An aspartate in a loop of phosphoglycolate phosphatase from Gammaproteobacteria marks the site studied here, placing a negative charge beside a largely nonpolar patch. The binder is a 115-residue nanobody, numbered sequentially rather than by an antibody scheme. All structures and effects come from computer predictions, not measurements.

Target: MSYDSIRALFQGRWPALILFDLDGTLVDSVPDLTFAVDAMLRRMGRAPAGEENVRKWVGNGATMLLRRALANENGESESTADPQVGDALLQQAVQLFNEEYSHYNGTHARLYDGVVETLQDWRTEGAQLAVVTNKPKGFADPLLELLGIHSYFAMIIGGDCLPERKPHPAPLLYVAEQLHLPVSQTLMVGDSRNDVLAALAAGMRVIARRGGYNYGEPIEASHPDFVFDHYGRSGFV

Starting nanobody: QLQLVESGGGLVQAGGSMRLSCAASRNTTGYPVGWHRQAPGKQRELVAKIFLDETNYADSVKGRFTISRDNTKNTVYLQMNSLKVEDTAVYYCAAFDWWSAEDYWGQGTQVTVSS

Structure prediction before any mutation:
């Protein structure tokens, strides 16, 4: 049947519980980030960066994203690992960005192709689904509602729900405990070393989407059980 | 860099009330802000948090503690009622900038509940 790479991880059976990261795994957050970055730049008297640039810059975390946005005079940020930006200017940018992002989160983000088909198929196979994200729950819930996939998930754990966050295993273990499902039948799906490290520490199988937000590093370096490029049946053969 | 300063701690009799304040050096809109506590010999635990219009509480304090925010003063409050000796701890204010993966912590304020 479909999804043979997943079945192979569970001795030909289907996992009872599947945990998902959100940004970079299920949701392309770059459109929301672009609106927030461009609003920040406008308030600082600068030209907008645009989605194409923001997508190139996002892979190394938020501080680096803002440094690249502030240094964007001639589009050479890809050749500069750490653009020179003064501390006071960066501090101003961080503050403005956080203010703007609180308004843009959930307004323009999109599901990656094949996500809805995959969620439907994996529930039909018998798994319970949950979200485990470092994003605050107050941002995660409206985003999932907006994108029409909130009802697929039995539980959503945000980064502010527990004292520990990924890469600590506690959020993953908490979901399994609350749903009364075994760790040995649990799959984590993510896009970064935070997801892979959390799952391995929890004793769970983990698969990772290539092309997510992984600090500029290939996700294979964290040794997930399987790496996939896209959702849908053809992504897991 | 967000600075957080707690105040309002001290000695109180069991059954009494106390309000803690967490003054932030700038606007905390867009951050989850929480009160944590650490009793002697125990690990730090989340007591209450506020984010946007949502509040959450540890089971041990539900119905007794209330978290609130005054954005005009950049201050988050913890109102503690019906205090028990078990509530004795150092109370910390923390804000979580999930985007930069930075947690900001105050230095803590001691609350001592005497029987």
């Amino acid at each position: 049947m479909s999804y043979d790479s997943i079945r192979a991880l569970f001795q030909g059976r289907w996992p009872a519980l599947i945990l998902f990261d959100l940004d970079g795994t299920l949701v392309d957050s770059v459109p929301d980030l672009t609106f927030a970055v461009d609003a920040m730049l406008r308030r600082m008297g600068r030209a907008p960066a645009g989605e194409e640039n923001v997508r190139k810059w996002v892979g190394n975390g938020a501080t680096m994203l803002l440094r690249r946005a502030l240094a964007n005079e001639n589009g050479e940020s890809e050749s500069t690992a750490d653009p020179q930006v003064g501390d006071a200017l960066l501090q101003q940018a961080v503050q403005l960005f956080n203010e703007e992002y609180s308004h843009y989160n959930g307004t323009h983000a999109r599901l990656y192709d094949g996500v809805v088909e995959t969620l439907q198929d994996w529930r039909t196979e018998g798994a319970q689904l949950a979200v485990v994200t470092n994003k605050p729950k107050g941002f995660a819930d409206p985003l999932l509602e907006l994108l029409g996939i909130h009802s697929y998930f039995a539980m959503i754990i945000g980064g502010d729900c527990l004292p520990e966050r990924k890469p600590h295993p506690a959020p993953l273990l908490y979901v399994a405990e609350q749903l009364h499902l075994p760790v040995s039948q649990t799959l984590m799906v993510g896009d970064s070393r935070n997801d892979v490290l959390a799952a391995l520490a929890a004793g769970m199988r983990v698969i990772a989407r290539r092309g997510g937000y992984n600090y500029g590093e290939p996700i294979e370096a964290s040794h997930p059980d399987f790496v996939f490029d896209h959702y849908g049946r053809s992504g897991f053969v | 860099q967000l600075q957080l300063v707690e105040s309002g701690g001290g000695l109180v009799q069991a059954g009494g009330s106390m309000r803690l304040s967490c003054a932030a050096s700038r606007n905390t809109t867009g951050y989850p802000v929480g009160w944590h506590r650490q009793a002697p010999g125990k690990q730090r635990e989340l007591v209450a948090k506020i984010f946007l219009d949502e509040t959450n509480y540890a089971d041990s304090v539900k119905g007794r503690f209330t978290i609130s925010r005054d954005n005009t003063k950049n201050t988050v409050y913890l109102q503690m009622n019906s205090l028990k000796v078990e509530d004795t701890a150092v109370y910390y204010c923390a804000a979580f900038d999930w985007w930069s993966a930075e947690d900001y912590w105050g230095q803590g304020t001691q609350v001592t509940v005497s029987s």

Each variant is compared with the parent sequence, meaning the best design so far. Residues belong to the nanobody unless identified as the target's.

Problem: In CDR1, Tyr31 hydrogen-bonds to target Asn98, and Pro32 rests against target Pro136 and Asp160. Is p.Tyr31Asn/p.Pro32Glu neutral for predicted binding?

Solution: No, it is predicted to be detrimental. No reliable pose emerges. Glu32 may be repelled by target Asp160, though neither mutation is tested alone.

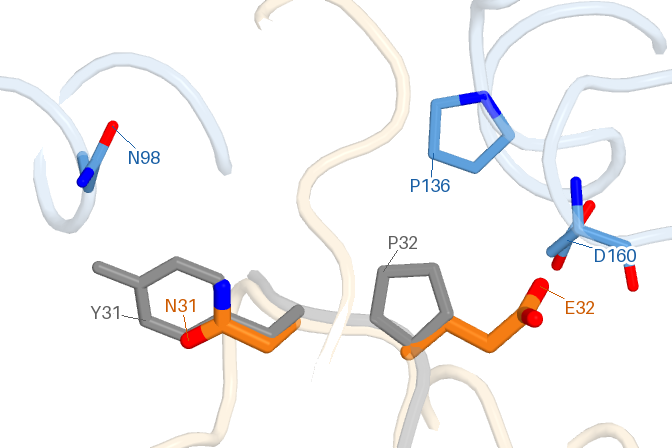
The p.Tyr31Asn/p.Pro32Glu variant is overlaid on the parent's pose, with old side chains gray, new ones orange, and target Asn98, Pro136 and Asp160 blue. Only one of the repeated predictions is pictured each time, with dashes for its possible hydrogen bonds; the text goes by what most predictions agree on, which may be fewer bonds.

Problem: Phe51 in CDR2 covers target Pro136, Gly138 and Phe139, while Phe96 in CDR3 meets target Gly159 and Arg165. Should you prioritize p.Phe51Asn/p.Phe96Tyr?

Solution: No, predicted binding falls. The nanobody's placement is uncertain, but a small, polar asparagine plausibly covers the nonpolar patch poorly.

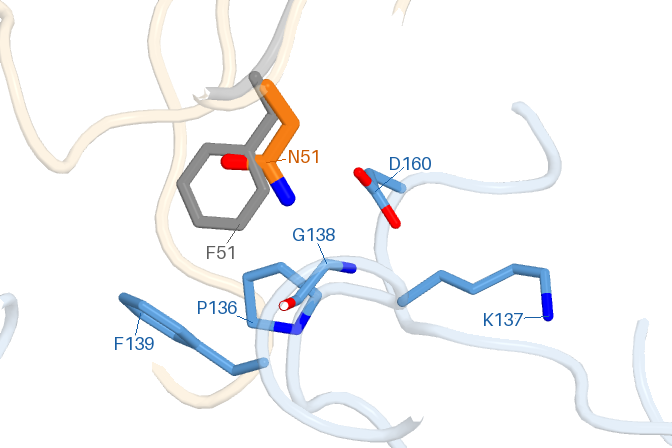
Here p.Phe51Asn is overlaid on the parent's pose beside target Pro136, Gly138 and Phe139.

Problem: Lys49 in CDR2 forms a salt bridge with target Asp160 and hydrogen-bonds to its backbone, while Tyr31 engages target Asn98. Would p.Tyr31Asn/p.Lys49Phe be expected to raise or lower binding?

Solution: Lower it, most likely. The new contacts cannot be assigned, but phenylalanine offers neither lysine's charge nor its hydrogen bond, which may contribute.

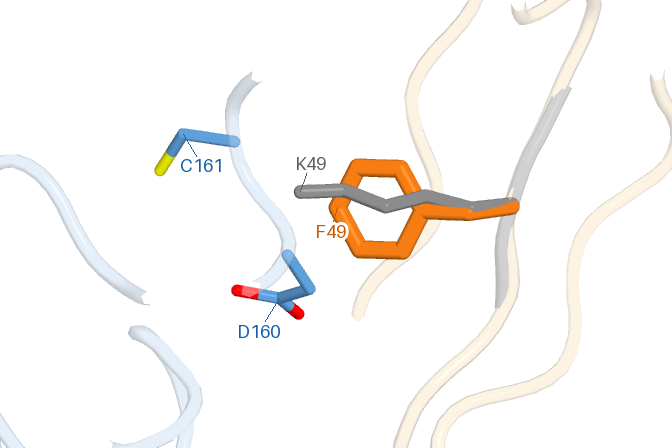
The overlay on the parent's pose shows p.Lys49Phe with target Asp160 and Cys161.

Problem: In CDR3, Trp98 touches target Tyr101, Lys135, Pro136 and Phe139, and Phe96 lies against target Gly159 and Arg165. Which way does p.Phe96Tyr/p.Trp98Gln shift predicted affinity?

Solution: Downward. The model finds no dependable arrangement, perhaps because glutamine cannot fill the space occupied by tryptophan's broad ring system.

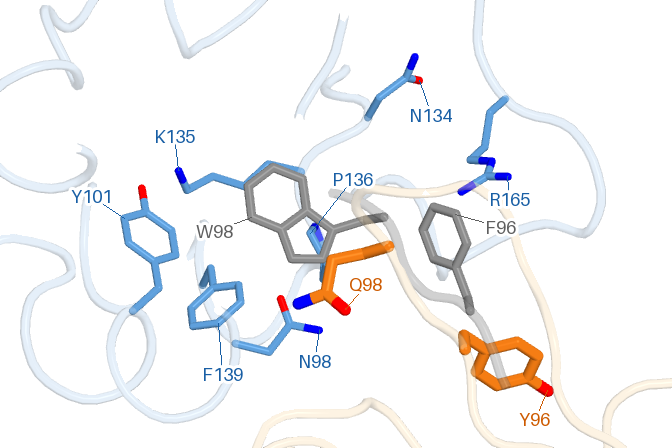
Target Tyr101, Pro136, Phe139 and Arg165 appear with p.Phe96Tyr/p.Trp98Gln.

Problem: Trp99 in CDR3 contacts target Leu33, Ala62 and Phe97, and Tyr31 leans on target Asn98. Is p.Tyr31Glu/p.Trp99Met a neutral change?

Solution: No, it is predicted to be highly beneficial, and this variant becomes the parent sequence. Glu31 only grazes target Val94 and Asn98. Met99 nestles against target Ala62, Leu66 and Phe97, and its backbone hydrogen-bonds to target Thr63. Elsewhere, Asn27 gains target Gln95, Phe96 gains target Asp160, and Trp98 trades target Lys135 for target Phe97. A slimmer residue at 99 may seat the loop better, although either mutation could be responsible.

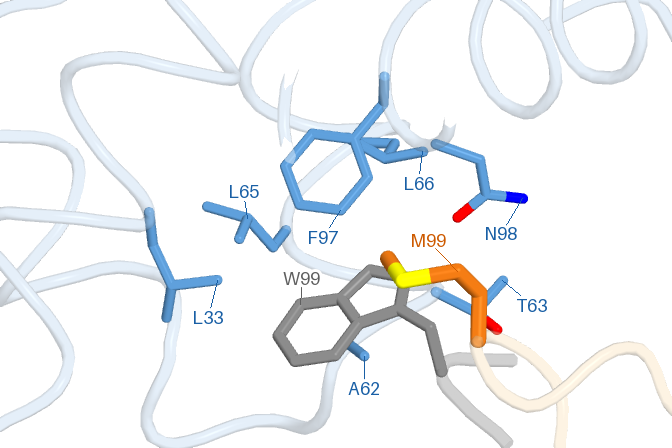
Target Leu33, Ala62, Thr63, Leu66 and Phe97 surround p.Trp99Met.

Problem: In CDR2, Phe51 sits on target Pro136, Gly138 and Phe139, while Glu54 just brushes target Gly138. Does p.Phe51Trp/p.Glu54Arg deserve priority?

Solution: No, predicted binding falls sharply, and no trustworthy complex results. Tryptophan may be too bulky here, though the charge reversal could also matter.

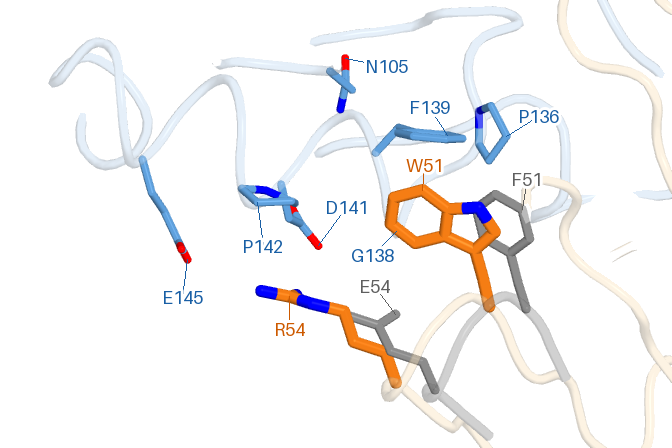
This view shows p.Phe51Trp/p.Glu54Arg with target Pro136, Gly138, Phe139 and Asp141.

Problem: In CDR3, Asp97 scarcely reaches target Val94, and Asp103 forms a salt bridge with target Arg165. Would p.Asp97Glu/p.Asp103Thr raise or lower modelled binding?

Solution: Raise it, so both mutations are carried forward. Glu97 lightly touches target Gln91 and Val94, and Thr103 hydrogen-bonds to target Arg165. These contacts do not readily explain the gain.

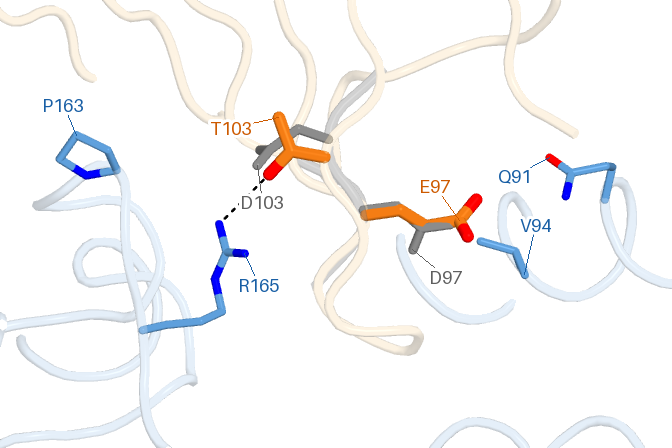
Target Gln91, Val94 and Arg165 are drawn with p.Asp97Glu/p.Asp103Thr.

Problem: Met99 contacts target Ala62, Thr63, Leu66 and Phe97, while Thr103 hydrogen-bonds to target Arg165. In which direction does p.Met99Leu/p.Thr103Asp move computed affinity?

Solution: Upward, giving a new parent sequence. Leu99 keeps target Leu66 and Phe97 but lacks the backbone bonds to target Thr63, and Asp103 restores the salt bridge. The charge pair, leucine's lower flexibility, or both may help.

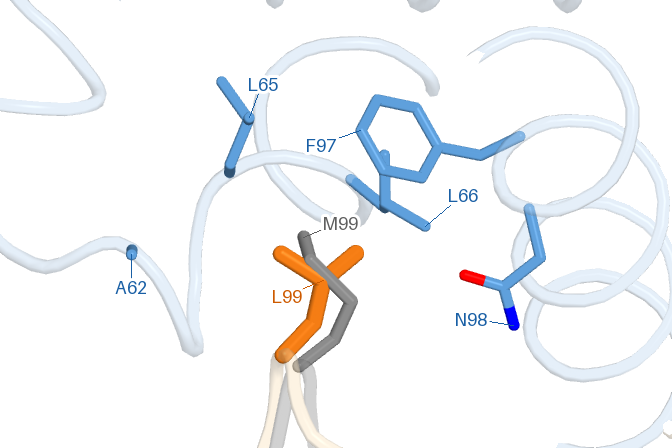
Here p.Met99Leu appears among target Ala62, Leu66 and Phe97.

Problem: Glu31 now hydrogen-bonds to target Asn98, and Asp103 pairs with target Arg165. Is p.Glu31Asp/p.Asp103Ser neutral?

Solution: No, it is predicted to be strongly detrimental. Asp31 keeps the hydrogen bond, but Ser103 offers only a hydrogen bond in place of the salt bridge, and Leu99 loses target Leu66. Since an earlier variant improves without that bridge, shorter side chains shifting the fit may be part of the cause.

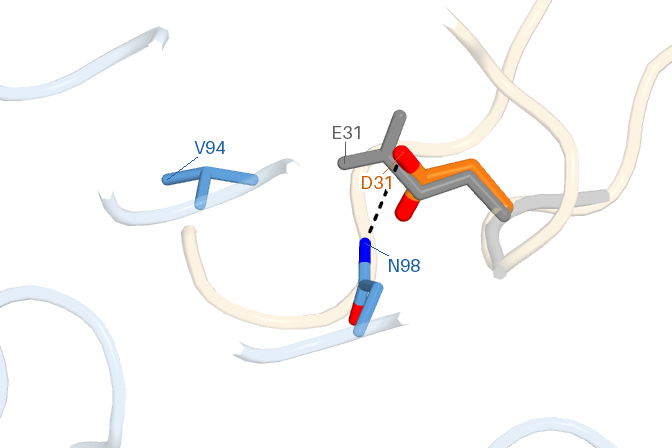
Target Val94 and Asn98 accompany p.Glu31Asp.

Problem: Gly30 in CDR1 skims target Asn98 and Phe139, while Phe96 presses against target Gly159, Asp160 and Arg165. Should p.Gly30Asn/p.Phe96Tyr be prioritized?

Solution: No, expected binding falls. Asn30 meets target Asn98, and Tyr96 adds a hydrogen bond to the backbone of target Asn134. However, Gln1 and Asn27 lose backbone hydrogen bonds to target Asp87 and Gln95, and Arg26 leaves target Val94. Accommodating the added atoms may displace that edge of the interface.

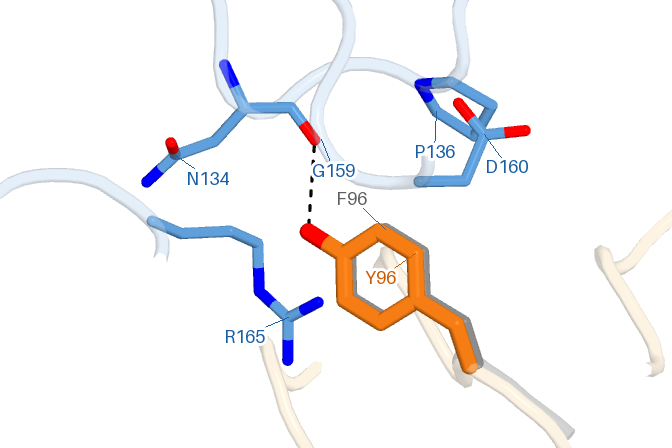
This close-up shows p.Phe96Tyr with target Asn134, Gly159, Asp160 and Arg165.

Problem: Asn27 in CDR1 lies against target Gln95, with a backbone hydrogen bond, and Ser100 in CDR3 grazes target Thr63. Would p.Asn27Glu/p.Ser100Tyr be expected to raise or lower binding?

Solution: Lower it, most likely. Tyr100 rests on target Thr63 and Glu27 retains target Gln95, but Arg26 loses target Val94. Glu27 also lies near target Glu99, suggesting charge repulsion.

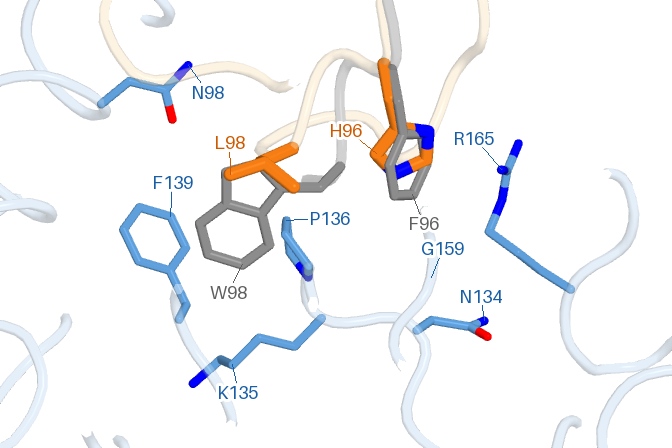
Target Gln95 and Glu99 are shown beside p.Asn27Glu.

Problem: Arg26 in CDR1 stretches along target Gln91, Val94 and Gln95, hydrogen-bonding to the first, while Asn27 holds target Gln95. Which way does p.Arg26Lys/p.Asn27Thr shift predicted affinity? Before that, take p.Phe96His/p.Trp98Leu, where Phe96 contacts target Gly159, Asp160 and Arg165, and Trp98 contacts target Phe97, Tyr101, Pro136 and Phe139 and hydrogen-bonds to target Asn98: which way does this CDR3 pair shift it?

Solution: Steeply downward for p.Phe96His/p.Trp98Leu, which yields no credible pose. The smaller side chains probably leave the centre of the site underfilled, and leucine cannot supply tryptophan's hydrogen bond.

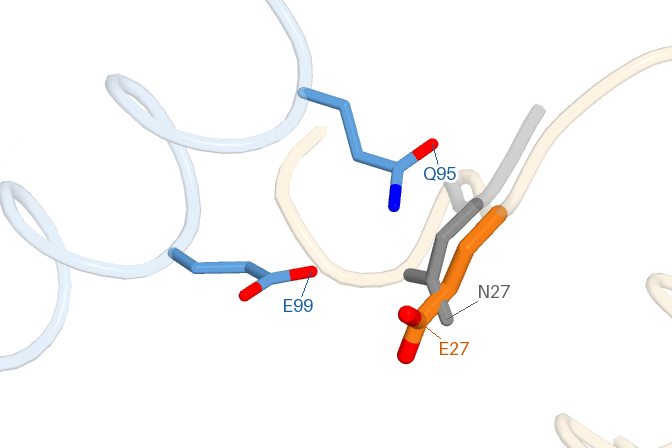
Target Gln95 and Glu99 are drawn with p.Asn27Glu.

Problem: With Arg26 and Asn27 lying along target Gln91, Val94 and Gln95, is p.Arg26Lys/p.Asn27Thr neutral?

Solution: No, it is predicted to be very detrimental. Lys26 hardly reaches target Gln91, and Thr27 touches target Gln95 without the backbone bond. Gln1, Glu97 and Leu99 lose target Asp87, Val94 and Leu66, respectively. Even these conservative mutations seem to loosen the hold on the helices.

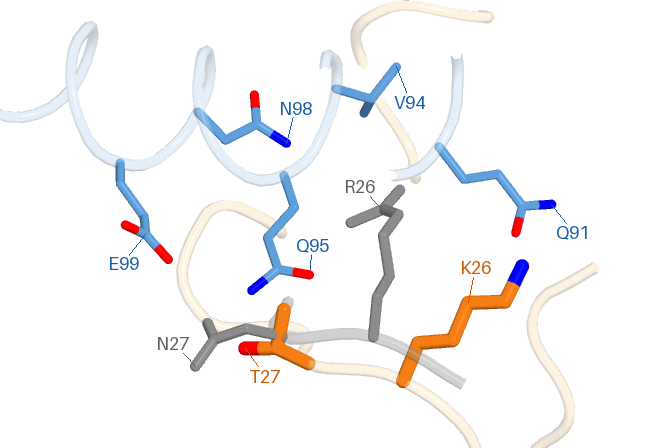
Here p.Arg26Lys/p.Asn27Thr appears with target Gln91, Val94 and Gln95.

Problem: Pro32 rests on target Pro136 and Asp160, and Ala101 in CDR3 brushes target Arg165. Is p.Pro32Asn/p.Ala101Gln worth prioritizing?

Solution: No, predicted binding falls greatly. Asn32 and Gln101 hydrogen-bond to target Asp160 and Asn134, respectively, but Lys49 loses its salt bridge and Trp98 loses target Phe97. The new bonds apparently fail to compensate.

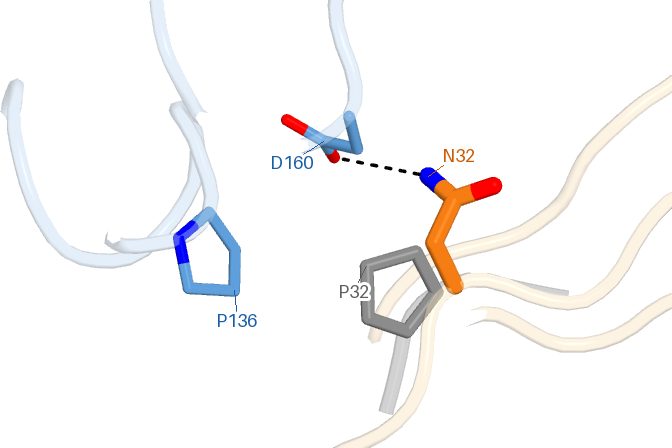
Target Pro136 and Asp160 are drawn with p.Pro32Asn.

The best design overall carries p.Tyr31Glu/p.Asp97Glu/p.Trp99Leu. Its interface is confidently modelled, and it is predicted to bind far better than the start.

Final nanobody: QLQLVESGGGLVQAGGSMRLSCAASRNTTGEPVGWHRQAPGKQRELVAKIFLDETNYADSVKGRFTISRDNTKNTVYLQMNSLKVEDTAVYYCAAFEWLSAEDYWGQGTQVTVSS

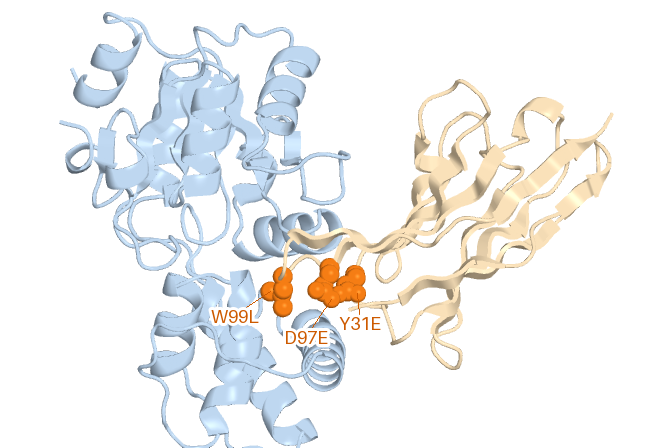
The whole complex shows the target in pale blue and the nanobody in pale orange, with side chains that differ from the start as orange spheres.

The predictions favor an aromatic core, with Phe51 and Trp98 over target Pro136 and Phe139, and Phe96 against target Gly159, Asp160 and Arg165. Beside it, they favor an aliphatic residue at 99 facing target Leu66 and Phe97, and proline at 32. The preferred charges complement the target loops: Lys49 for target Asp160 and Asp103 for target Arg165. Arg26, Asn27, Glu31 and Glu97 supply polar side chains that reach the target helix from Gln91 to Asn98.

Because the mutations come in pairs, individual preferences remain inferences. With that caveat, the predictions disfavor resizing the core aromatics or making them more polar, placing acids near target Asp160 or Glu99, and adding hydrogen bonds at the expense of existing contacts.